User: The target is an ACT domain-containing protein from the Telluria group.

Target sequence: MPIPAPPRYSGSMELHEKIFRLRVERDVATATMETVLAVLRRGGLGLHSLSMAPGRHGVDVHVRVQADAPEPLLLCRLRLCNIIGVLKIRELPSAPDRRT

Starting antibody Fv: VH: EVQLVESGAEVKKPGASVKVSCKASGYTFTNYLMHWVRQAPGQRLEWMGWILPNGGITKYSQKFQDRVTITRDTSASTAYMELSSLRSEDTAIYYCARPPDSAYYGGVYLINYGLHYWGQGTLVTVSS VL: QSALTQPASVSGSPGQSITISCTGTSSDVDYLNFVSWFQQHPGKAPKLMLYDVSTRPSGVSSRFSGSKSGNTASLTISGLQAEDEADYYCSSKGDGQTLVFGGGTKLTVL

Computed backbone of the complex, before any changes:
Amino acid sequence: MPIPAPPRYSGSMELHEKIFRLRVERDVATATMETVLAVLRRGGLGLHSLSMAPGRHGVDVHVRVQADAPEPLLLCRLRLCNIIGVLKIRELPSAPDRRT
Amino acid sequence: EVQLVESGAEVKKPGASVKVSCKASGYTFTNYLMHWVRQAPGQRLEWMGWILPNGGITKYSQKFQDRVTITRDTSASTAYMELSSLRSEDTAIYYCARPPDSAYYGGVYLINYGLHYWGQGTLVTVSS
Amino acid sequence: QSALTQPASVSGSPGQSITISCTGTSSDVDYLNFVSWFQQHPGKAPKLMLYDVSTRPSGVSSRFSGSKSGNTASLTISGLQAEDEADYYCSSKGDGQTLVFGGGTKLTVL
């Protein structure tokens, strides 16, 4: 009998999280943000929060995404940076005291 | 089968403009970017810009942005590159190129920086 | 805009492995995730050998492989053959979702 992929243990219900800062082109920001949300939805990612503010070179967007494994978050970064209108992407560090 | 067929060779004088066409077949034209790349004789490849045919959004190389215009006709599945104010240095082969199939992700248009399918190239000669 | 630097030439003998480097100066932190490699024989359009660092399109020999480390991407050709003699270009994502090519590398098979 072939060995199936390992089952997920209760300990693997860890919440994995990344914060991405995107620079989005102003002229296409609405369509770009629709695409960002579509990528998150198709990737099965949890959207914890989203904020947008004007920046010097476009619209600054912070998106906090969550998953129950790290692999979807890695794919998410690669897909987000290839969305038309996403000019730049950075991953922000997690704050060490946010979970007090 | 994906095919990109470009218009024929052109001879132009300095100061003129040239418009090269790229007719696409074998795929849904509006699902993928079209890039334009040129190569002068004995020189490196130079990226000129891209267009997303759905909506007509473009990006241009800083070098060419003042002289290049990339357009499309979706009903003809054809992209166009127009270069104005031609100089002798613009003598080159001009290619259209399309990204790999993976650039279309479940109804979402992603930029892919690979160029998988190429036109045959259009020689533009600029001479007085 | 970002620049990509390649050696002007490399050479090898049939059966050997060779590596061509592509070193970037882009400020885009994801630049190296989107490196492509093109083979070009004289008088022909470029052929995509690798994209996204190491992904081979259908029909490209497994002798061609790609990697990255630091600010350098590499194309490795194993089992070098006479038909591998060509010009090789890297490309990558540039600032503002543009594209940048390297200067090219002439591979000679001795």

Model: All structures and binding effects here are predictions, not measurements, and may be mistaken.

User: Numbering sequentially along each chain, what does VH I57V do?

Model: VH Ile57, in CDR-H2, only grazes target Ile84. Predicted affinity is essentially unchanged, so the starting design remains the baseline. Valine makes no lasting contact, and there was probably little to lose.

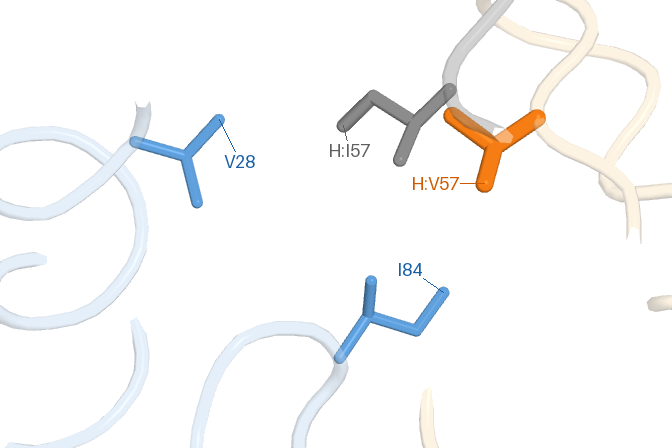
VH I57V near target Val28 and Ile84, with the old side chain gray, the new one orange and target residues blue. In every panel, a dashed line is a polar contact in that particular model; the discussion ignores those that don't recur across predictions.

User: What about VH L33F?

Model: VH Leu33, in CDR-H1, has no consistent contact with the target. Predicted affinity is higher, and this variant becomes the baseline. Phenylalanine rests against target Ile84, while VH Val108 picks up target Val39. The larger ring likely reaches a hydrophobic surface that leucine misses.

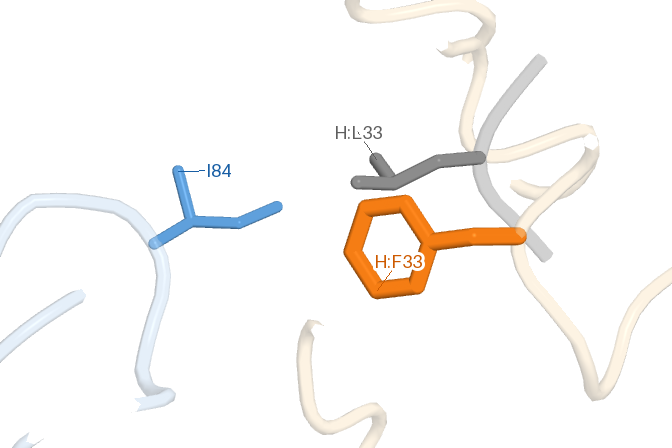
VH L33F beside target Ile84.

User: And VL D30W?

Model: VL Asp30, in CDR-L1, forms a salt bridge with target Arg77 and lies against target Cys81. The substitution gives much lower predicted affinity and is dropped. No reliable binding arrangement emerges. Tryptophan cannot pair its charge with arginine as aspartate does, being neutral, and may also be too bulky.

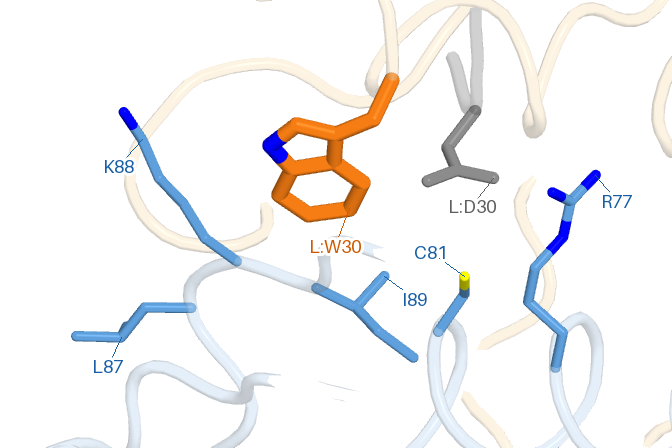
VL D30W with target Arg77, Cys81, Leu87, Lys88 and Ile89.

User: How does VH I57V + VH I111Y + VL F34M fare?

Model: VH Ile57 now touches target Ile84. VH Ile111, in CDR-H3, hydrogen-bonds through its backbone to target Asn82 and packs against Asn82 and Ile84. VL Phe34, in CDR-L1, covers target Leu78, Cys81 and Asn82. Predicted affinity is far lower, so the baseline stays. The complex cannot be modelled with confidence. Disturbed packing at VH 111 or VL 34 seems likely, since VH I57V was neutral earlier, but neither is isolated.

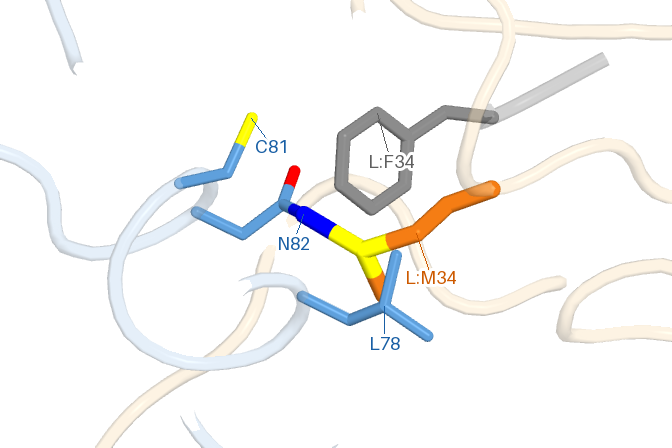
VL F34M with target Leu78, Cys81 and Asn82.

User: What happens with VH T58I + VL Y31D + VL N33D?

Model: VH Thr58 in CDR-H2 and VL Tyr31 in CDR-L1 make no stable contact, while VL Asn33 touches target Leu78. Together the substitutions give higher predicted affinity, and all are kept. VL Asp33 forms a salt bridge with target Arg77, and VL Asp28 gains one with target Lys88. The other new side chains remain unengaged. A more acidic loop plausibly suits this basic patch, though no single substitution can be credited.

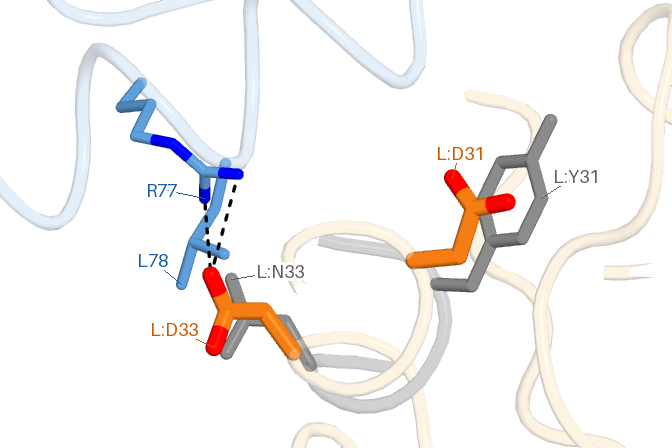
VL N33D and VL Y31D with target Arg77 and Leu78.

User: What does VL D33Y do?

Model: VL Asp33 pairs with target Arg77. With tyrosine, predicted affinity is lower, so aspartate stays. The ring lies against target Leu74 and Leu78, and VL Asp28 switches from target Lys88 to Arg90. The added packing apparently fails to repay the lost charge pair.

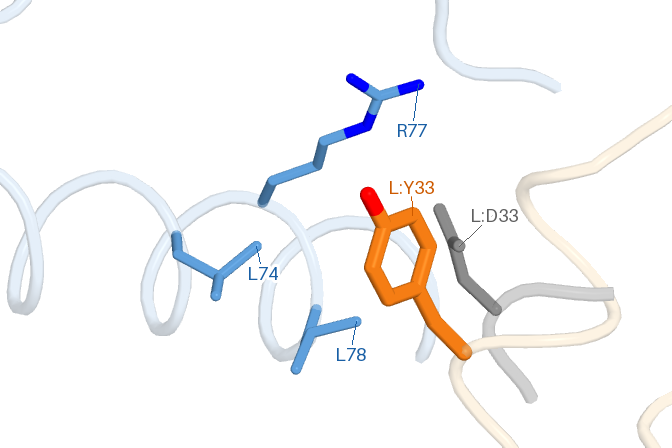
VL D33Y with target Leu74, Arg77 and Leu78.

User: And VL Q97M?

Model: VL Gln97, in CDR-L3, hydrogen-bonds to the backbone of target Ile83, Gly85 and Val86 and touches Ile84. Predicted affinity comes out much lower, and glutamine is retained. The variant's placement is uncertain. Methionine is similar in size but lacks the amide, which suggests those hydrogen bonds matter.

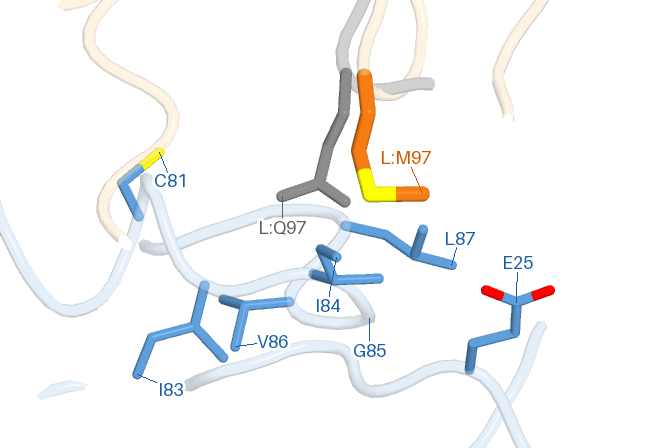
VL Q97M, overlaid on the baseline's pose, with target Glu25, Cys81 and Ile83 through Leu87.

User: What about VH G106Y + VH Y109N + VH L110K?

Model: All sit in CDR-H3. The backbone of VH Gly106 hydrogen-bonds to target Arg42, VH Tyr109 brushes target Asn82, and VH Leu110 packs against target Arg79 and Asn82. This variant has far lower predicted affinity and is discarded. It yields no dependable structure. Lysine near an arginine could be repelled, and losing glycine could strain the loop, but these effects cannot be separated.

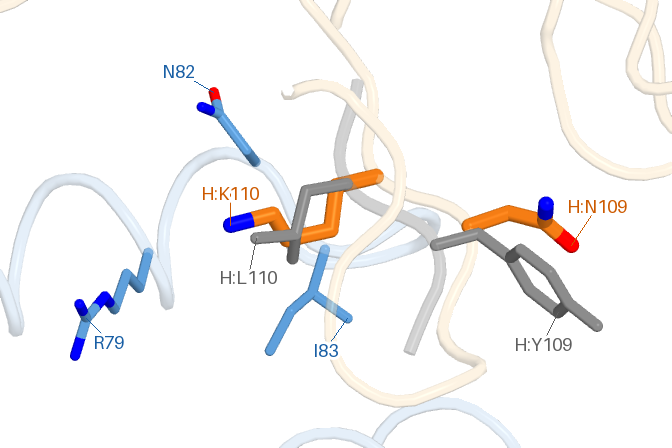
VH L110K and VH Y109N with target Arg79, Asn82 and Ile83.

User: How about VH Y105F + VH N112L + VL F34Y?

Model: VH Tyr105, in CDR-H3, lies against target Val39, Arg42 and Arg79, hydrogen-bonding to Arg79 and the backbone of Arg42 and Gly43. VH Asn112 grazes target Asn82, and VL Phe34 touches target Leu78 and Cys81. Predicted affinity is lower, and the baseline holds.

VH Phe105 keeps the packing without the hydrogen bonds. VH Leu112 touches target Asn82 and bonds to it through its own backbone. VL Tyr34 bonds to the backbone of target Cys81 but leaves Leu78. Elsewhere, VH Leu110 gains target Ile83, VH Trp50 and VH Ile57 lose target Ile84, and VL Asp30 loses its salt bridge. The losses seem to outweigh the gains, with no clear culprit.

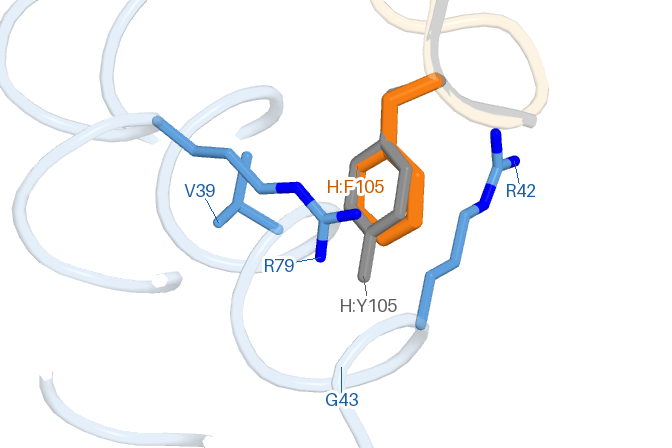
VH Y105F with target Val39, Arg42, Gly43 and Arg79.

User: What comes of VH Y113Q + VL D28M?

Model: VH Tyr113, in CDR-H3, lightly touches target Cys81 and Asn82, and VL Asp28, in CDR-L1, pairs with target Lys88. Much lower predicted affinity rules this variant out. Its binding geometry is unresolved. Removing the charge may contribute, as may losing a ring that could support CDR-H3.

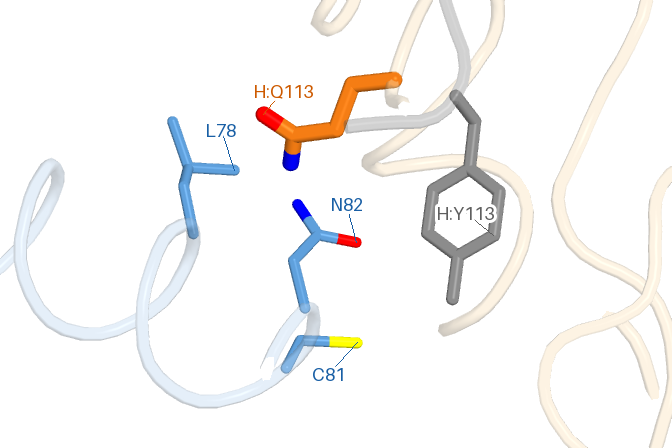
VH Y113Q with target Leu78, Cys81 and Asn82.

User: And VH L110Y + VH Y113L + VL D30E?

Model: VH Leu110 contacts target Arg79 and Asn82, VH Tyr113 skims target Cys81 and Asn82, and VL Asp30 pairs with target Arg77. Predicted affinity is far lower, so nothing carries forward. There is no trustworthy complex to inspect. Glutamate keeps the charge, so its extra length or either VH change may be spoiling the fit.

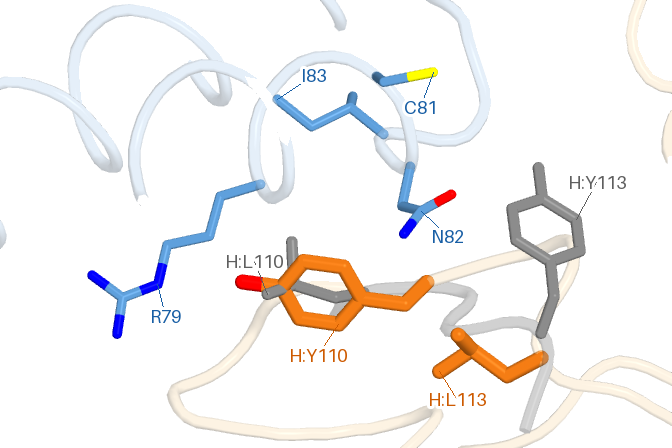
VH L110Y and VH Y113L with target Arg79, Cys81, Asn82 and Ile83.

User: What does VH D101G do?

Model: VH Asp101, in CDR-H3, has no persistent target contact. Predicted affinity is higher with glycine, making this the baseline. Glycine has none either, but VH Leu110 gains target Ile83 and VL Asp33 gains target Leu78. VL Lys93 trades packing against target Cys81 for a hydrogen bond to its backbone, while VH Tyr105 loses its bond to target Gly43. Direct contacts do not explain the result; perhaps the loop settles differently.

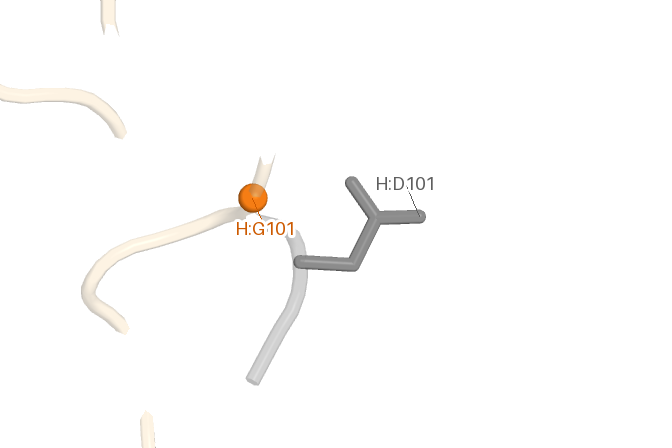
VH D101G, with no target residue close enough to draw.

User: How does VL Q97R fare?

Model: VL Gln97 now hydrogen-bonds to the backbone of target Cys81, Ile83, Gly85 and Val86. The substitution leaves predicted affinity much lower and is rejected. Arginine forms a salt bridge with target Glu25, bonds to the backbone of target Ile84, and touches Ile84 and Leu87. Like methionine, it apparently cannot replace glutamine's fit to this loop.

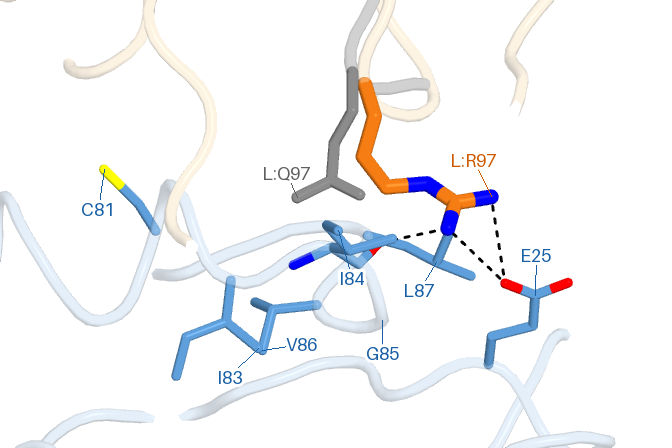
VL Q97R with target Glu25, Cys81 and Ile83 through Leu87.

User: What about VH L110W?

Model: VH Leu110 sits against target Arg79, Asn82 and Ile83. Predicted affinity is lower, so leucine stays. Tryptophan keeps those contacts and adds target Val39, but VH Tyr105 loses target Val39 and Arg42, and VH Trp50 loses target Ile84. The large ring probably displaces its neighbours.

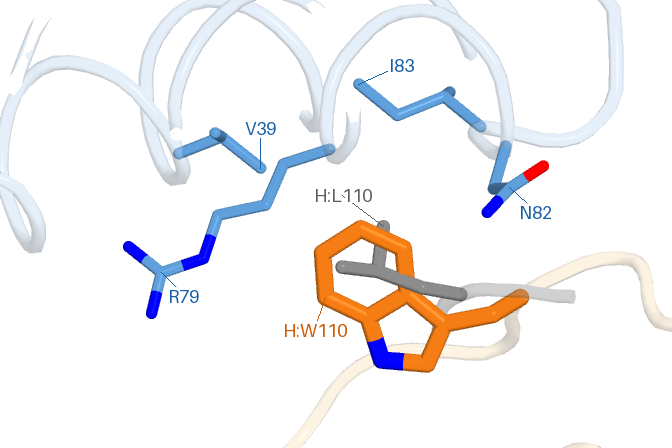
VH L110W with target Val39, Arg79, Asn82 and Ile83.

User: And VH Y105K + VH V108Y?

Model: VH Tyr105 touches target Val39, Arg42 and Arg79, hydrogen-bonding to the last. VH Val108, also in CDR-H3, touches target Thr35. The pair has higher predicted affinity and joins the baseline. VH Lys105 merely brushes target Arg42, while VH Tyr108 spreads across target Thr35, Ala38, Val39 and Arg42. The new ring may take over the packing on this helix, though neither substitution is tested alone.

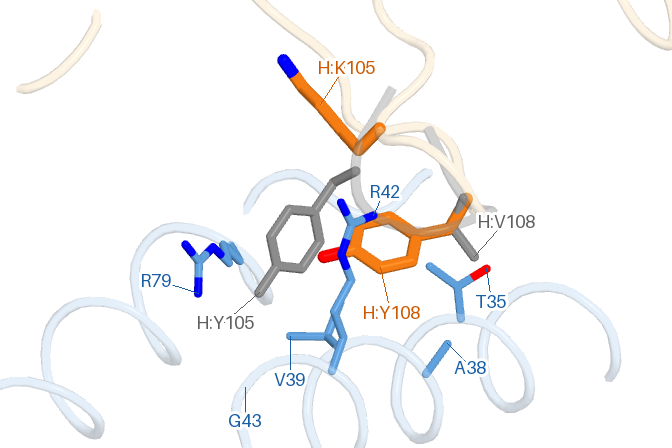
VH V108Y and VH Y105K with target Thr35, Ala38, Val39, Arg42, Gly43 and Arg79.

User: What happens with VH Y108L?

Model: VH Tyr108 covers that helical patch from target Thr35 to Arg42. Leucine gives lower predicted affinity and is not kept. It still reaches target Ala38, Val39 and Arg42 but misses Thr35, and VH Leu110 loses target Arg79 and Asn82. This suggests tyrosine both covers more surface and helps position the loop.

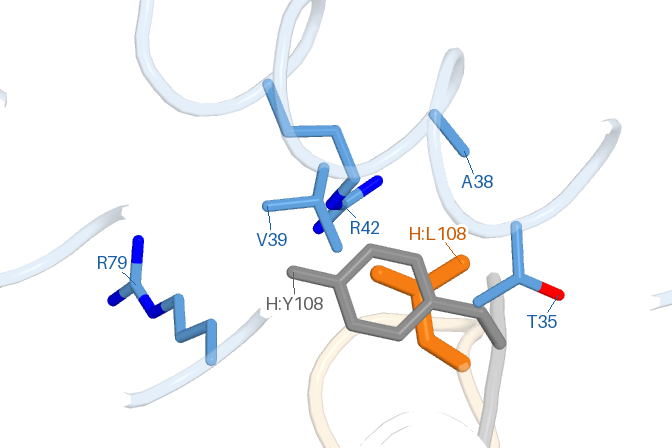
VH Y108L with target Thr35, Ala38, Val39, Arg42 and Arg79.

User: How about VH L52Q?

Model: VH Leu52, in CDR-H2, just reaches target Ile84. Predicted affinity is lower, leaving the baseline in place. Glutamine actually packs more fully against that residue, so contact alone does not explain this. A polar amide may be costly beside a hydrophobic side chain.

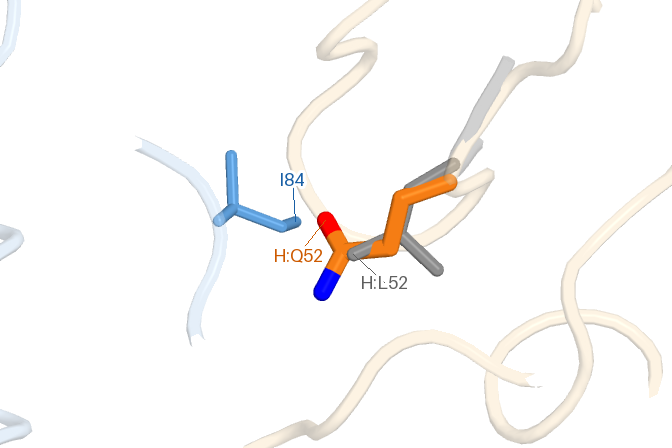
VH L52Q beside target Ile84.

User: What does VH Y109K + VL G96E do?

Model: VH Tyr109 now grazes target Thr35, and VL Gly96, in CDR-L3, grazes target Leu87. Predicted affinity is far lower, and both substitutions are dropped. VH Lys109 skims target Asn82, Ile83 and Ile84. VL Glu96 forms a salt bridge with target Arg23, while VH Lys59 loses one with target Glu25. That exchange hardly explains so large an effect; the tyrosine or glycine may be maintaining loop shape.

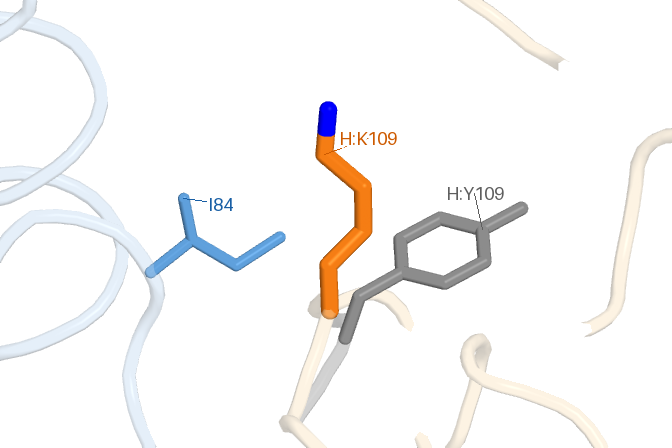
VH Y109K beside target Ile84.

User: Which design is best overall?

Model: It carries VH L33F + VH T58I + VH D101G + VH Y105K + VH V108Y + VL Y31D + VL N33D. Its predicted affinity is much higher than the starting design's, and its interface is modelled with confidence.

Final sequence: VH: EVQLVESGAEVKKPGASVKVSCKASGYTFTNYFMHWVRQAPGQRLEWMGWILPNGGIIKYSQKFQDRVTITRDTSASTAYMELSSLRSEDTAIYYCARPPGSAYKGGYYLINYGLHYWGQGTLVTVSS VL: QSALTQPASVSGSPGQSITISCTGTSSDVDDLDFVSWFQQHPGKAPKLMLYDVSTRPSGVSSRFSGSKSGNTASLTISGLQAEDEADYYCSSKGDGQTLVFGGGTKLTVL

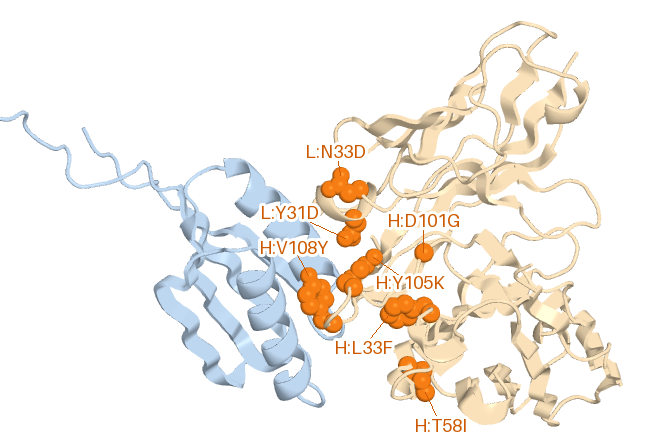
The whole final complex, with the target pale blue, the binder pale orange and side chains that differ from the start as orange spheres.

User: What does this target want from a binder?

Model: The predictions favor an interface centred on target Cys81 through Val86. Glutamine at VL 97 hydrogen-bonds to that stretch's backbone, joined by VL Lys93 and the backbone of VH Ile111. Hydrophobic side chains surround these bonds: VH Phe33, Trp50, Ile57 and Ile111 meet target Ile84, while VH Leu110 and VL Phe34 meet target Asn82.

Around that centre, they favor tyrosine at VH 108 on the target helix from Thr35 to Arg42, along with complementary charges: VL Asp30 for target Arg77 and VH Lys59 for target Glu25. Aspartate also does better than tyrosine at VL 33, although its salt bridge is not among the final contacts.

They disfavor replacing VL Gln97, putting tryptophan at VL 30 or VH 110, shrinking VH Tyr108 to leucine, and placing a polar amide at VH 52. Extra contacts tend not to raise predicted affinity when they cost established hydrogen bonds, charge pairs or neighbouring packing.